The target was the regulatory protein RecX from Candidatus Gottesmanbacteria, possibly a single domain of it.

Target sequence: MEEEEYQKLKKYALKLLSFRPRTKKEISERLRQYCNKKNISLKIADQVINYLIEKSFINDEDFTKWWIDQRHSFRPKGISVIKKELLNKGVEREVIEKELSAYKENPKSEYDLALKLIEKKINVRMKLSTRDKRIKISNLLARRGFSWDIIYQVIDTFLKKSYNSKDRMN

Starting 78-residue minibinder: MSERERGEEIELERLQRELRAIAEEVAAILKEKAKGGDLEIIQMYKNVLAVLEAIDLLDIKDLKGYIRWLRRVKRRYQ

Predicted structure:
């Protein structure tokens, strides 16, 4: 009976992990919800969690690396947004700072991500004044969590590219 | 044990063997490619390891779904 409940809960957890990585907090919450719904002792949830940690199916350091990579590849986000997301997912602050420090030392800078995002979202030939382009770029990057240092650098680069594109006219 | 129950048990064991075989093959491919440090490949490898760990706990519907998925993964990374 208790062994049956353990195996059922283990199956549920492993199926969740087969689809995507999850933090210890998310798995713990999902297992406790399952236990409450099925009238399974929370002691069994702790046993499954310990098993998953021991076997390295749960690892918040690995989750953090993956999460940062995902935000880099699909919808680039600045460091402040990434940090907030990871804190909300229950990753320890020390783990987050460690992985973000390694990310900042990567030659792919936060600047390159912000510039790529703006080049994708904003056409240099838009019918907008230079002032309105600056406002649009600033609002977009600030919303995505980029620092003002990065925002100013991207604006300067993008407007120089805008000018250089018009120079092809003569 | 009914004839229907015997047939379902045979089908279950067959699918478990099939899933284990393709999951082990895909895990080996992904493990080798993961040496390059690609985080997407490393994560896919971990996903496959979770399937391998769960095989004896899966029902027939789950087994079929994972077999189809792993055939696609194999084609992608061969």

The site on the target comprised helical residues K10, K11, L14, K15, L17, S18, F19, Y51, D62, F63, K65, W66, D69 and Q70, and loop residues R20, P21, S56, F57 and N59. The starting binder met it with helix 2, the following loop and helix 3. All structures and effects on binding were computed from a model of the interface, and none was measured.

## Trial 1: I41A, N47R, Y66L

For I41A, N47R and Y66L together, the predicted outcome was a gain of affinity. On binder helix 2, N47 had only rested against target S18, whereas R47 lay along S18 and F19 and hydrogen-bonded to their backbone, plausibly through its greater reach. On helix 3, Y66L traded a hydrogen bond and packing with target S18 for hydrophobic contact with F19. Binder position 41 made no steady contact before or after, and binder E53 lost touch with target Y51 and F57. No single edit could be credited, and all three were carried forward as the current lead.

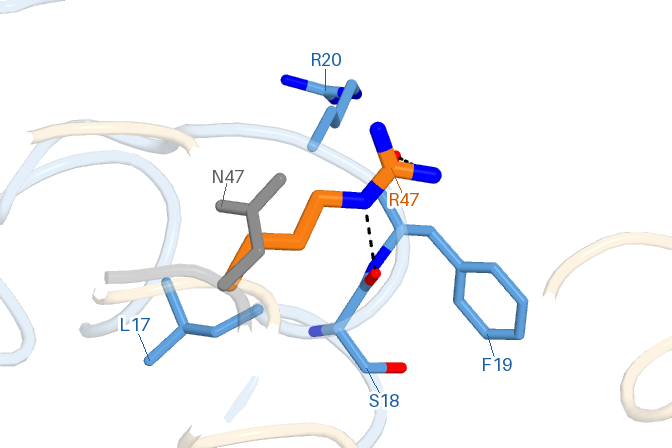
Binder edit N47R near target L17, S18, F19 and R20, with the old side chain gray, the new one orange and target residues blue. Only one of the repeated predictions is pictured each time, with dashes for its possible hydrogen bonds; only those that persist from model to model count as bonds in the text.

## Trial 2: D56V, L58Q

The complex with the D56V/L58Q variant was predicted to be far less tight than with the current lead. In the binder loop, D56 had formed a salt bridge with target K11, and L58 had packed against K15 and F19. Valine removes the charge and glutamine makes a hydrophobic contact polar. Either could have mattered, but the variant could not be reliably placed on the target, and it was dropped.

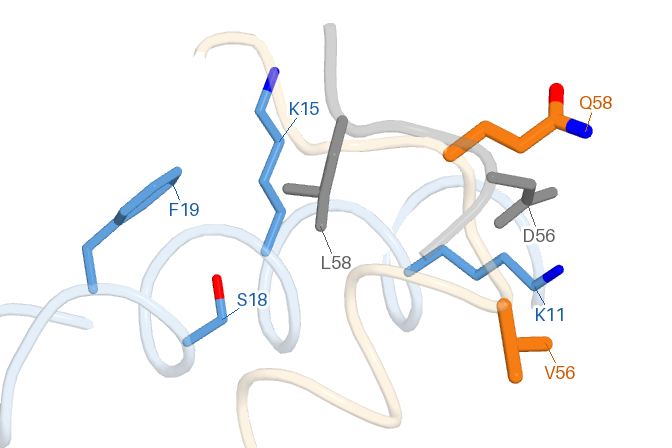
Binder edits L58Q and D56V, overlaid on the earlier pose, with target K11, K15, S18 and F19.

## Trial 3: A50E, E53D, A54L

Bearing A50E, E53D and A54L, the binder was expected to bind much less strongly. On helix 2, A50 had nestled among target L14, L17, S18 and F57, A54 against L14 and K15, and E53 against L14. Larger side chains at the two alanines probably crowded this mostly hydrophobic surface, with E50 also bringing a charge to it, while D53 had less reach. The binding mode was too uncertain to confirm this, and the edits were discarded.

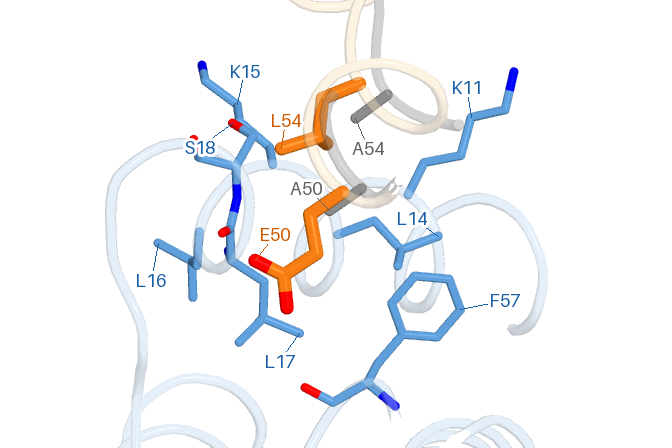
Binder edits A50E and A54L, overlaid on the earlier pose, with target residues including L14, K15, L17, S18 and F57.

## Trial 4: K46E, L58F

In the K46E/L58F variant, the binder's modelled hold on the target was far weaker. Binder K46, on helix 2, had formed a salt bridge with target D62 and a hydrogen bond to the S56 backbone. Glutamate would face D62 with a like charge, and F58 might be too bulky beside target K15 and F19. No dependable arrangement emerged, and neither edit was kept.

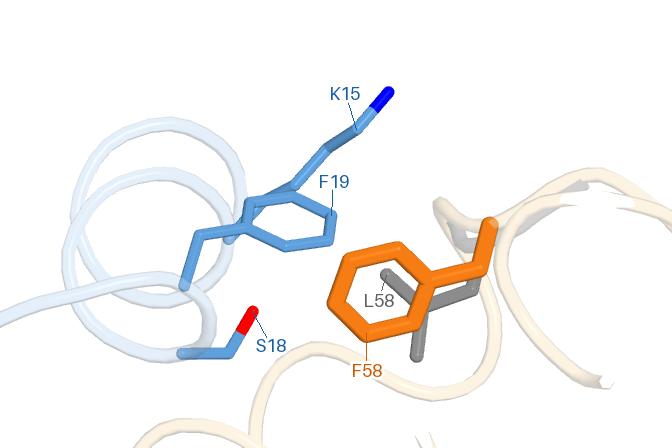
Binder edit L58F, overlaid on the earlier pose, with target K15, S18 and F19.

## Trial 5: E53R, L58M

Compared with the current lead, E53R with L58M produced much looser predicted binding. Arginine at binder position 53, which had touched target L14, would put positive charge near a helix rich in lysines. Methionine kept position 58 hydrophobic but lacked leucine's branched shape. These explanations remained tentative because the variant's position was unresolved, and the current lead stood.

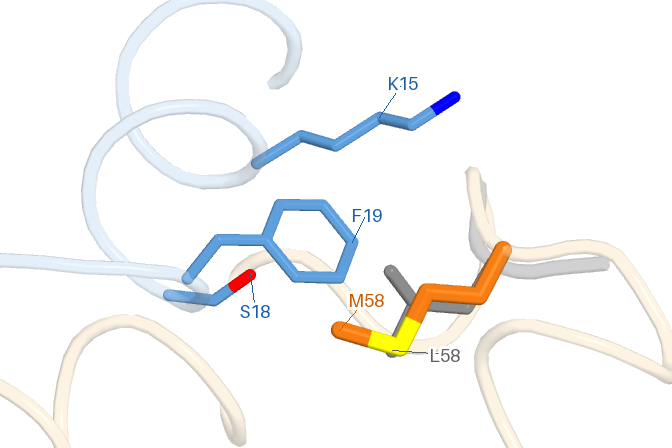
Binder edit L58M, overlaid on the earlier pose, with target K15, S18 and F19.

## Trial 6: K46I, R47L, A50L

The predicted result of K46I, R47L and A50L was a large loss of affinity. Hydrocarbon side chains at binder positions 46 and 47 could supply neither the salt bridge to target D62 nor the hydrogen bonds to the backbone of S56, S18 and F19. L50 also added bulk where alanine had fitted closely. With no trustworthy structure of the complex, the causes could not be separated, and the set was rejected.

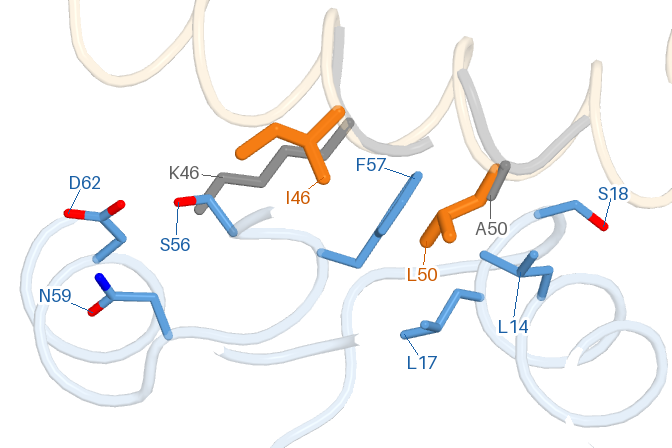
Binder edits K46I and A50L, overlaid on the earlier pose, with target residues including L14, L17, S56, F57 and D62.

## Trial 7: E5T, L39P

The E5T/L39P variant was computed to form a tighter complex than the current lead. At the start of binder helix 2, L39 had touched target K65 and D69, and P39 kept both while adding W66. Proline is well accommodated in a helix's first turn, and its ring may suit the neighboring tryptophan. The gain came even though binder D38 and E40 moved near the like-charged target D69. Binder position 5 had no steady contact in either form, although a contribution was not excluded. Both edits entered the current lead.

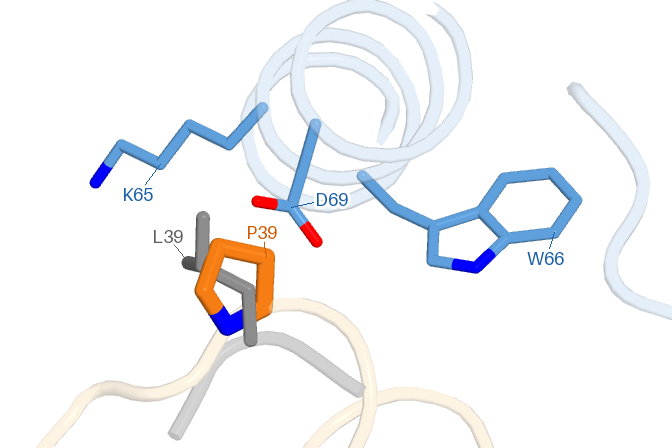
Binder edit L39P with target K65, W66 and D69.

## Trial 8: K46R, A50L, E53R

With K46R, A50L and E53R, the binder was predicted to bind far less strongly. R46 preserved the charge that had paired with target D62, though with a larger head group. L50 and R53 had each appeared in an earlier predicted loss, consistent with crowding near target L14 and F57 and with charge repulsion, respectively. The model gave no convincing placement, so the effect of K46R itself remained unknown. None of the edits was retained.

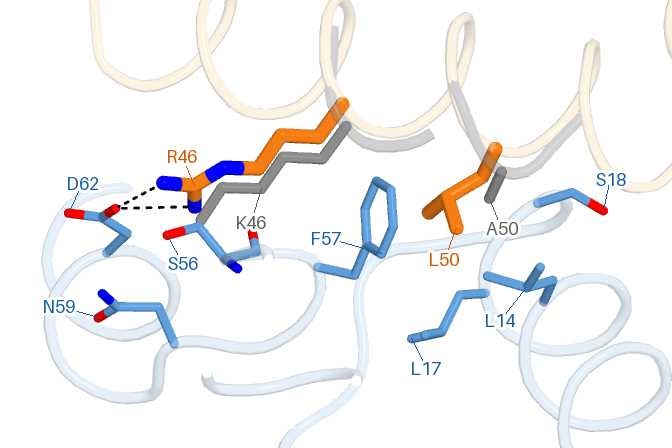
Binder edits A50L and K46R with target residues including L14, L17, S56, F57 and D62.

## Trial 9: Q43L, R47L

In the Q43L/R47L variant, the predicted hold on the target was much weaker. On binder helix 2, L43 still packed against target P21 and W66 but lost glutamine's hydrogen bond to the D62 backbone. L47 shifted to target R20 and P21, giving up arginine's bonds to the S18 and F19 backbone. Binder K46 also lost its hydrogen bond to target S56, and binder D56 its salt bridge with K11. Hydrophobic packing apparently could not replace these polar links, and the current lead was unchanged.

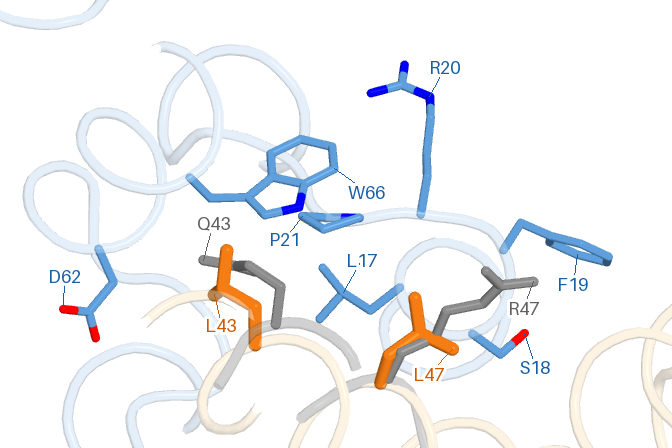
Binder edits R47L and Q43L with target residues including S18, F19, R20, P21, D62 and W66.

## Trial 10: V51A, L57V

Relative to the current lead, V51A and L57V produced tighter modelled binding. On binder helix 2, V51 had pressed on target S18, which A51 only grazed. In the loop, V57 kept the packing against target K11 and K15, although the backbone hydrogen bond to K15 disappeared. Binder R47 now reached target R20, and binder E53 regained a salt bridge with K10 and a hydrogen bond to Y51, while binder L58 left F19. The smaller side chains may have let the helix seat better. Both were carried forward.

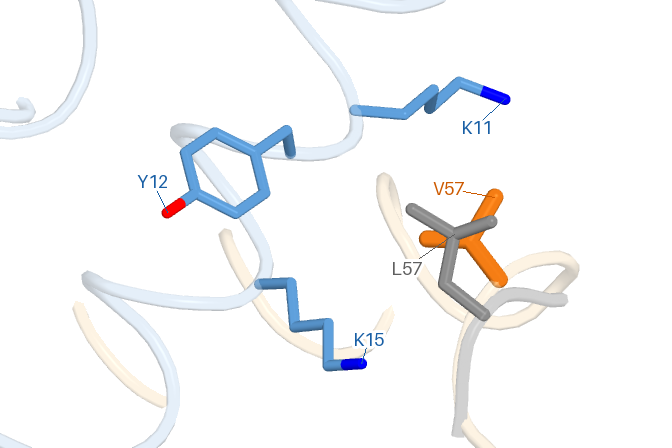
Binder edit L57V with target K11, Y12 and K15.

## Trial 11: E40L, A50G, A51N

For E40L, A50G and A51N, a large drop in affinity was predicted. Binder G50 kept only a faint contact with target F57, where alanine had also met L14, L17 and S18. Binder L40 merely brushed target W66 and D69, whereas E40 had packed on W66, and N51 stayed marginal at S18. Neighboring binder residues R47, L49 and A54 lost some packing too. Removing the methyl group at position 50 was a plausible cause, especially as glycine also destabilizes helices, but it was not tested alone. The variant was set aside.

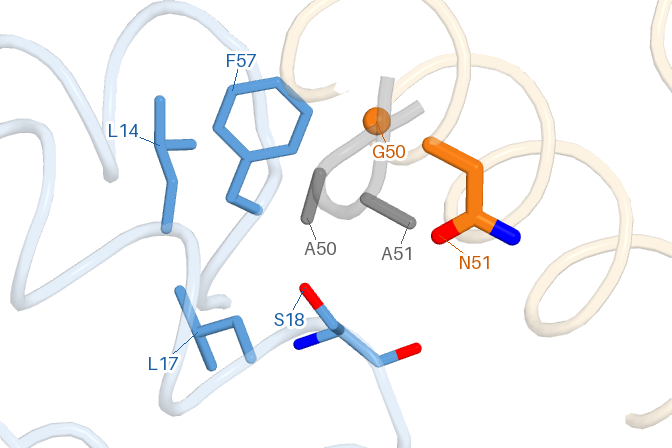
Binder edits A50G and A51N with target L14, L17, S18 and F57.

## Trial 12: A41V, M44K, D59N

The complex with the A41V/M44K/D59N variant was predicted to be about as tight as with the current lead. Binder positions 41 and 44, on helix 2, and 59, in the loop, had no steady target contact before or after, which probably explained their tolerance. Binder E53 lost its salt bridge with target K10 and gained packing on F57, with no evident net cost. The edits were not adopted.

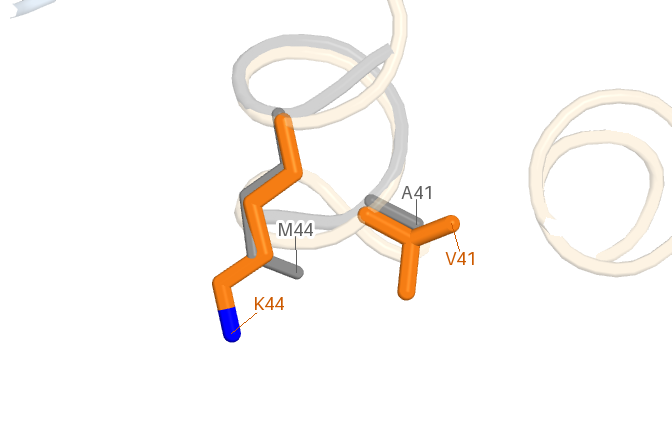
Binder edits A41V and M44K, with no target residue close enough to be drawn.

## Trial 13: E9Q, E40A, R71K

Carrying E9Q, E40A and R71K, the binder was expected to bind with essentially unchanged strength. Binder positions 9 and 71, on helices 1 and 3, made no lasting contact with the target. A40 gave up most of the packing on target W66, suggesting that this contact contributed little. The current lead was retained.

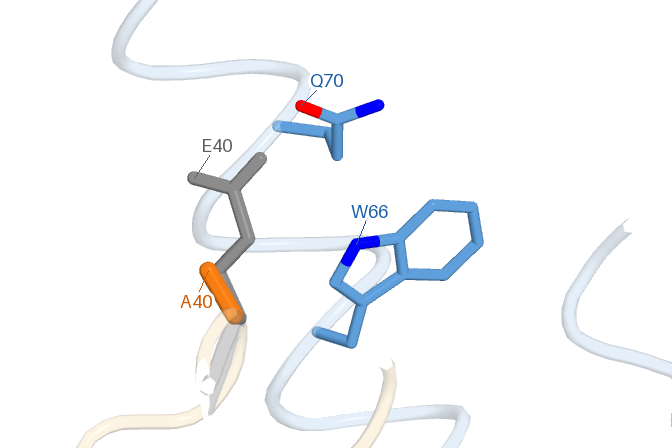
Binder edit E40A with target W66 and Q70.

## Trial 14: E40H, D56S

In the E40H/D56S variant, the computed hold on the target was about the same. Binder H40 only skimmed target W66, D69 and Q70. Binder S56 lost the salt bridge with target K11, and binder E53 lost its bridge with K10. Both ion pairs thus appeared dispensable, perhaps because water competes for such charges. This also suggested that charge loss at position 56 did not alone explain trial 2. Neither edit was taken forward.

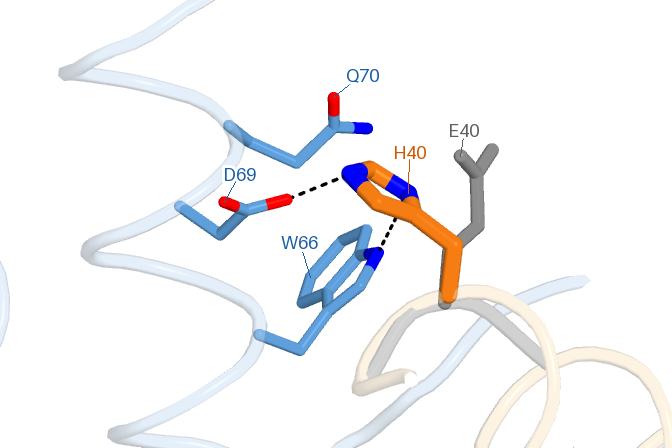
Binder edit E40H with target W66, D69 and Q70.

## Trial 15: Q43H, L58K

Against the current lead, Q43H with L58K gave far looser predicted binding. Binder H43, like L43 earlier, kept the contacts with target P21 and W66 but lost the hydrogen bond to the D62 backbone. Binder K58 exchanged packing on target K15 for a hydrogen bond to S18, bringing positive charge to an already basic surface. Either change could have been responsible, and both were discarded.

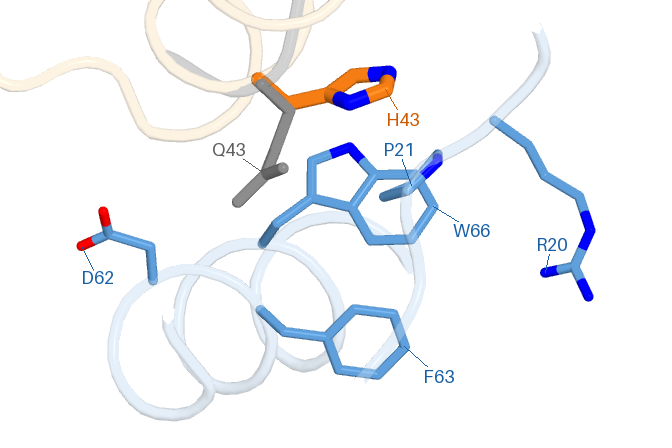
Binder edit Q43H with target R20, P21, D62, F63 and W66.

## Final design and interface requirements

The best design came from trial 10 and carried E5T, L39P, I41A, N47R, V51A, L57V and Y66L. It was predicted to bind far better than the starting design, with a confidently modelled interface.

Final sequence: MSERTRGEEIELERLQRELRAIAEEVAAILKEKAKGGDPEAIQMYKRVLAALEAIDVLDIKDLKGLIRWLRRVKRRYQ

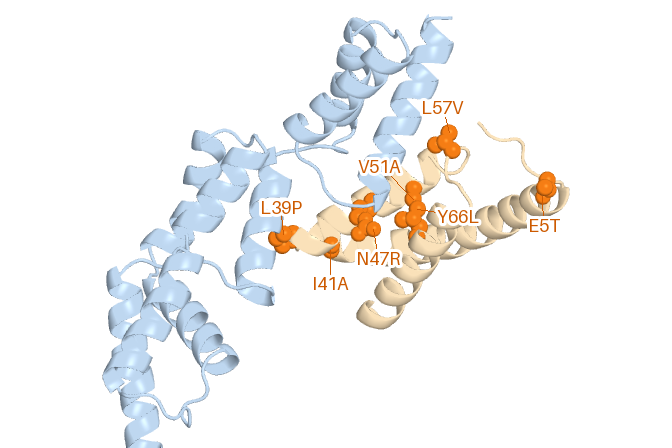
The final complex, with the target pale blue, the binder pale orange and side chains that differ from the start as orange spheres.

The predictions favored an interface carried by binder helix 2, although grouped edits left individual assignments as inferences. Alanine suited binder position 50, against target L14, L17, S18 and F57, since every variant with a larger or smaller residue there fared much worse. Small residues were also favored at binder positions 51 and 54. Long polar side chains anchored the helix: binder Q43 bonded to the target D62 backbone, K46 to the D62 side chain and S56 backbone, and R47 to the S18 and F19 backbone.

Around this core, the favored binder placed P39 against target W66, V57 against K11 and K15, L58 against K15, and L66 against S18 and F19. Binder E53 and D62 faced target K10 and K15, although the K10 salt bridge appeared optional. Binder positions 40 and 56 tolerated some substitutions, as did those without target contact. The predictions argued against resizing A50, replacing the polar anchors with hydrophobic residues, reversing the charge at binder position 46 or 53, and exchanging L58.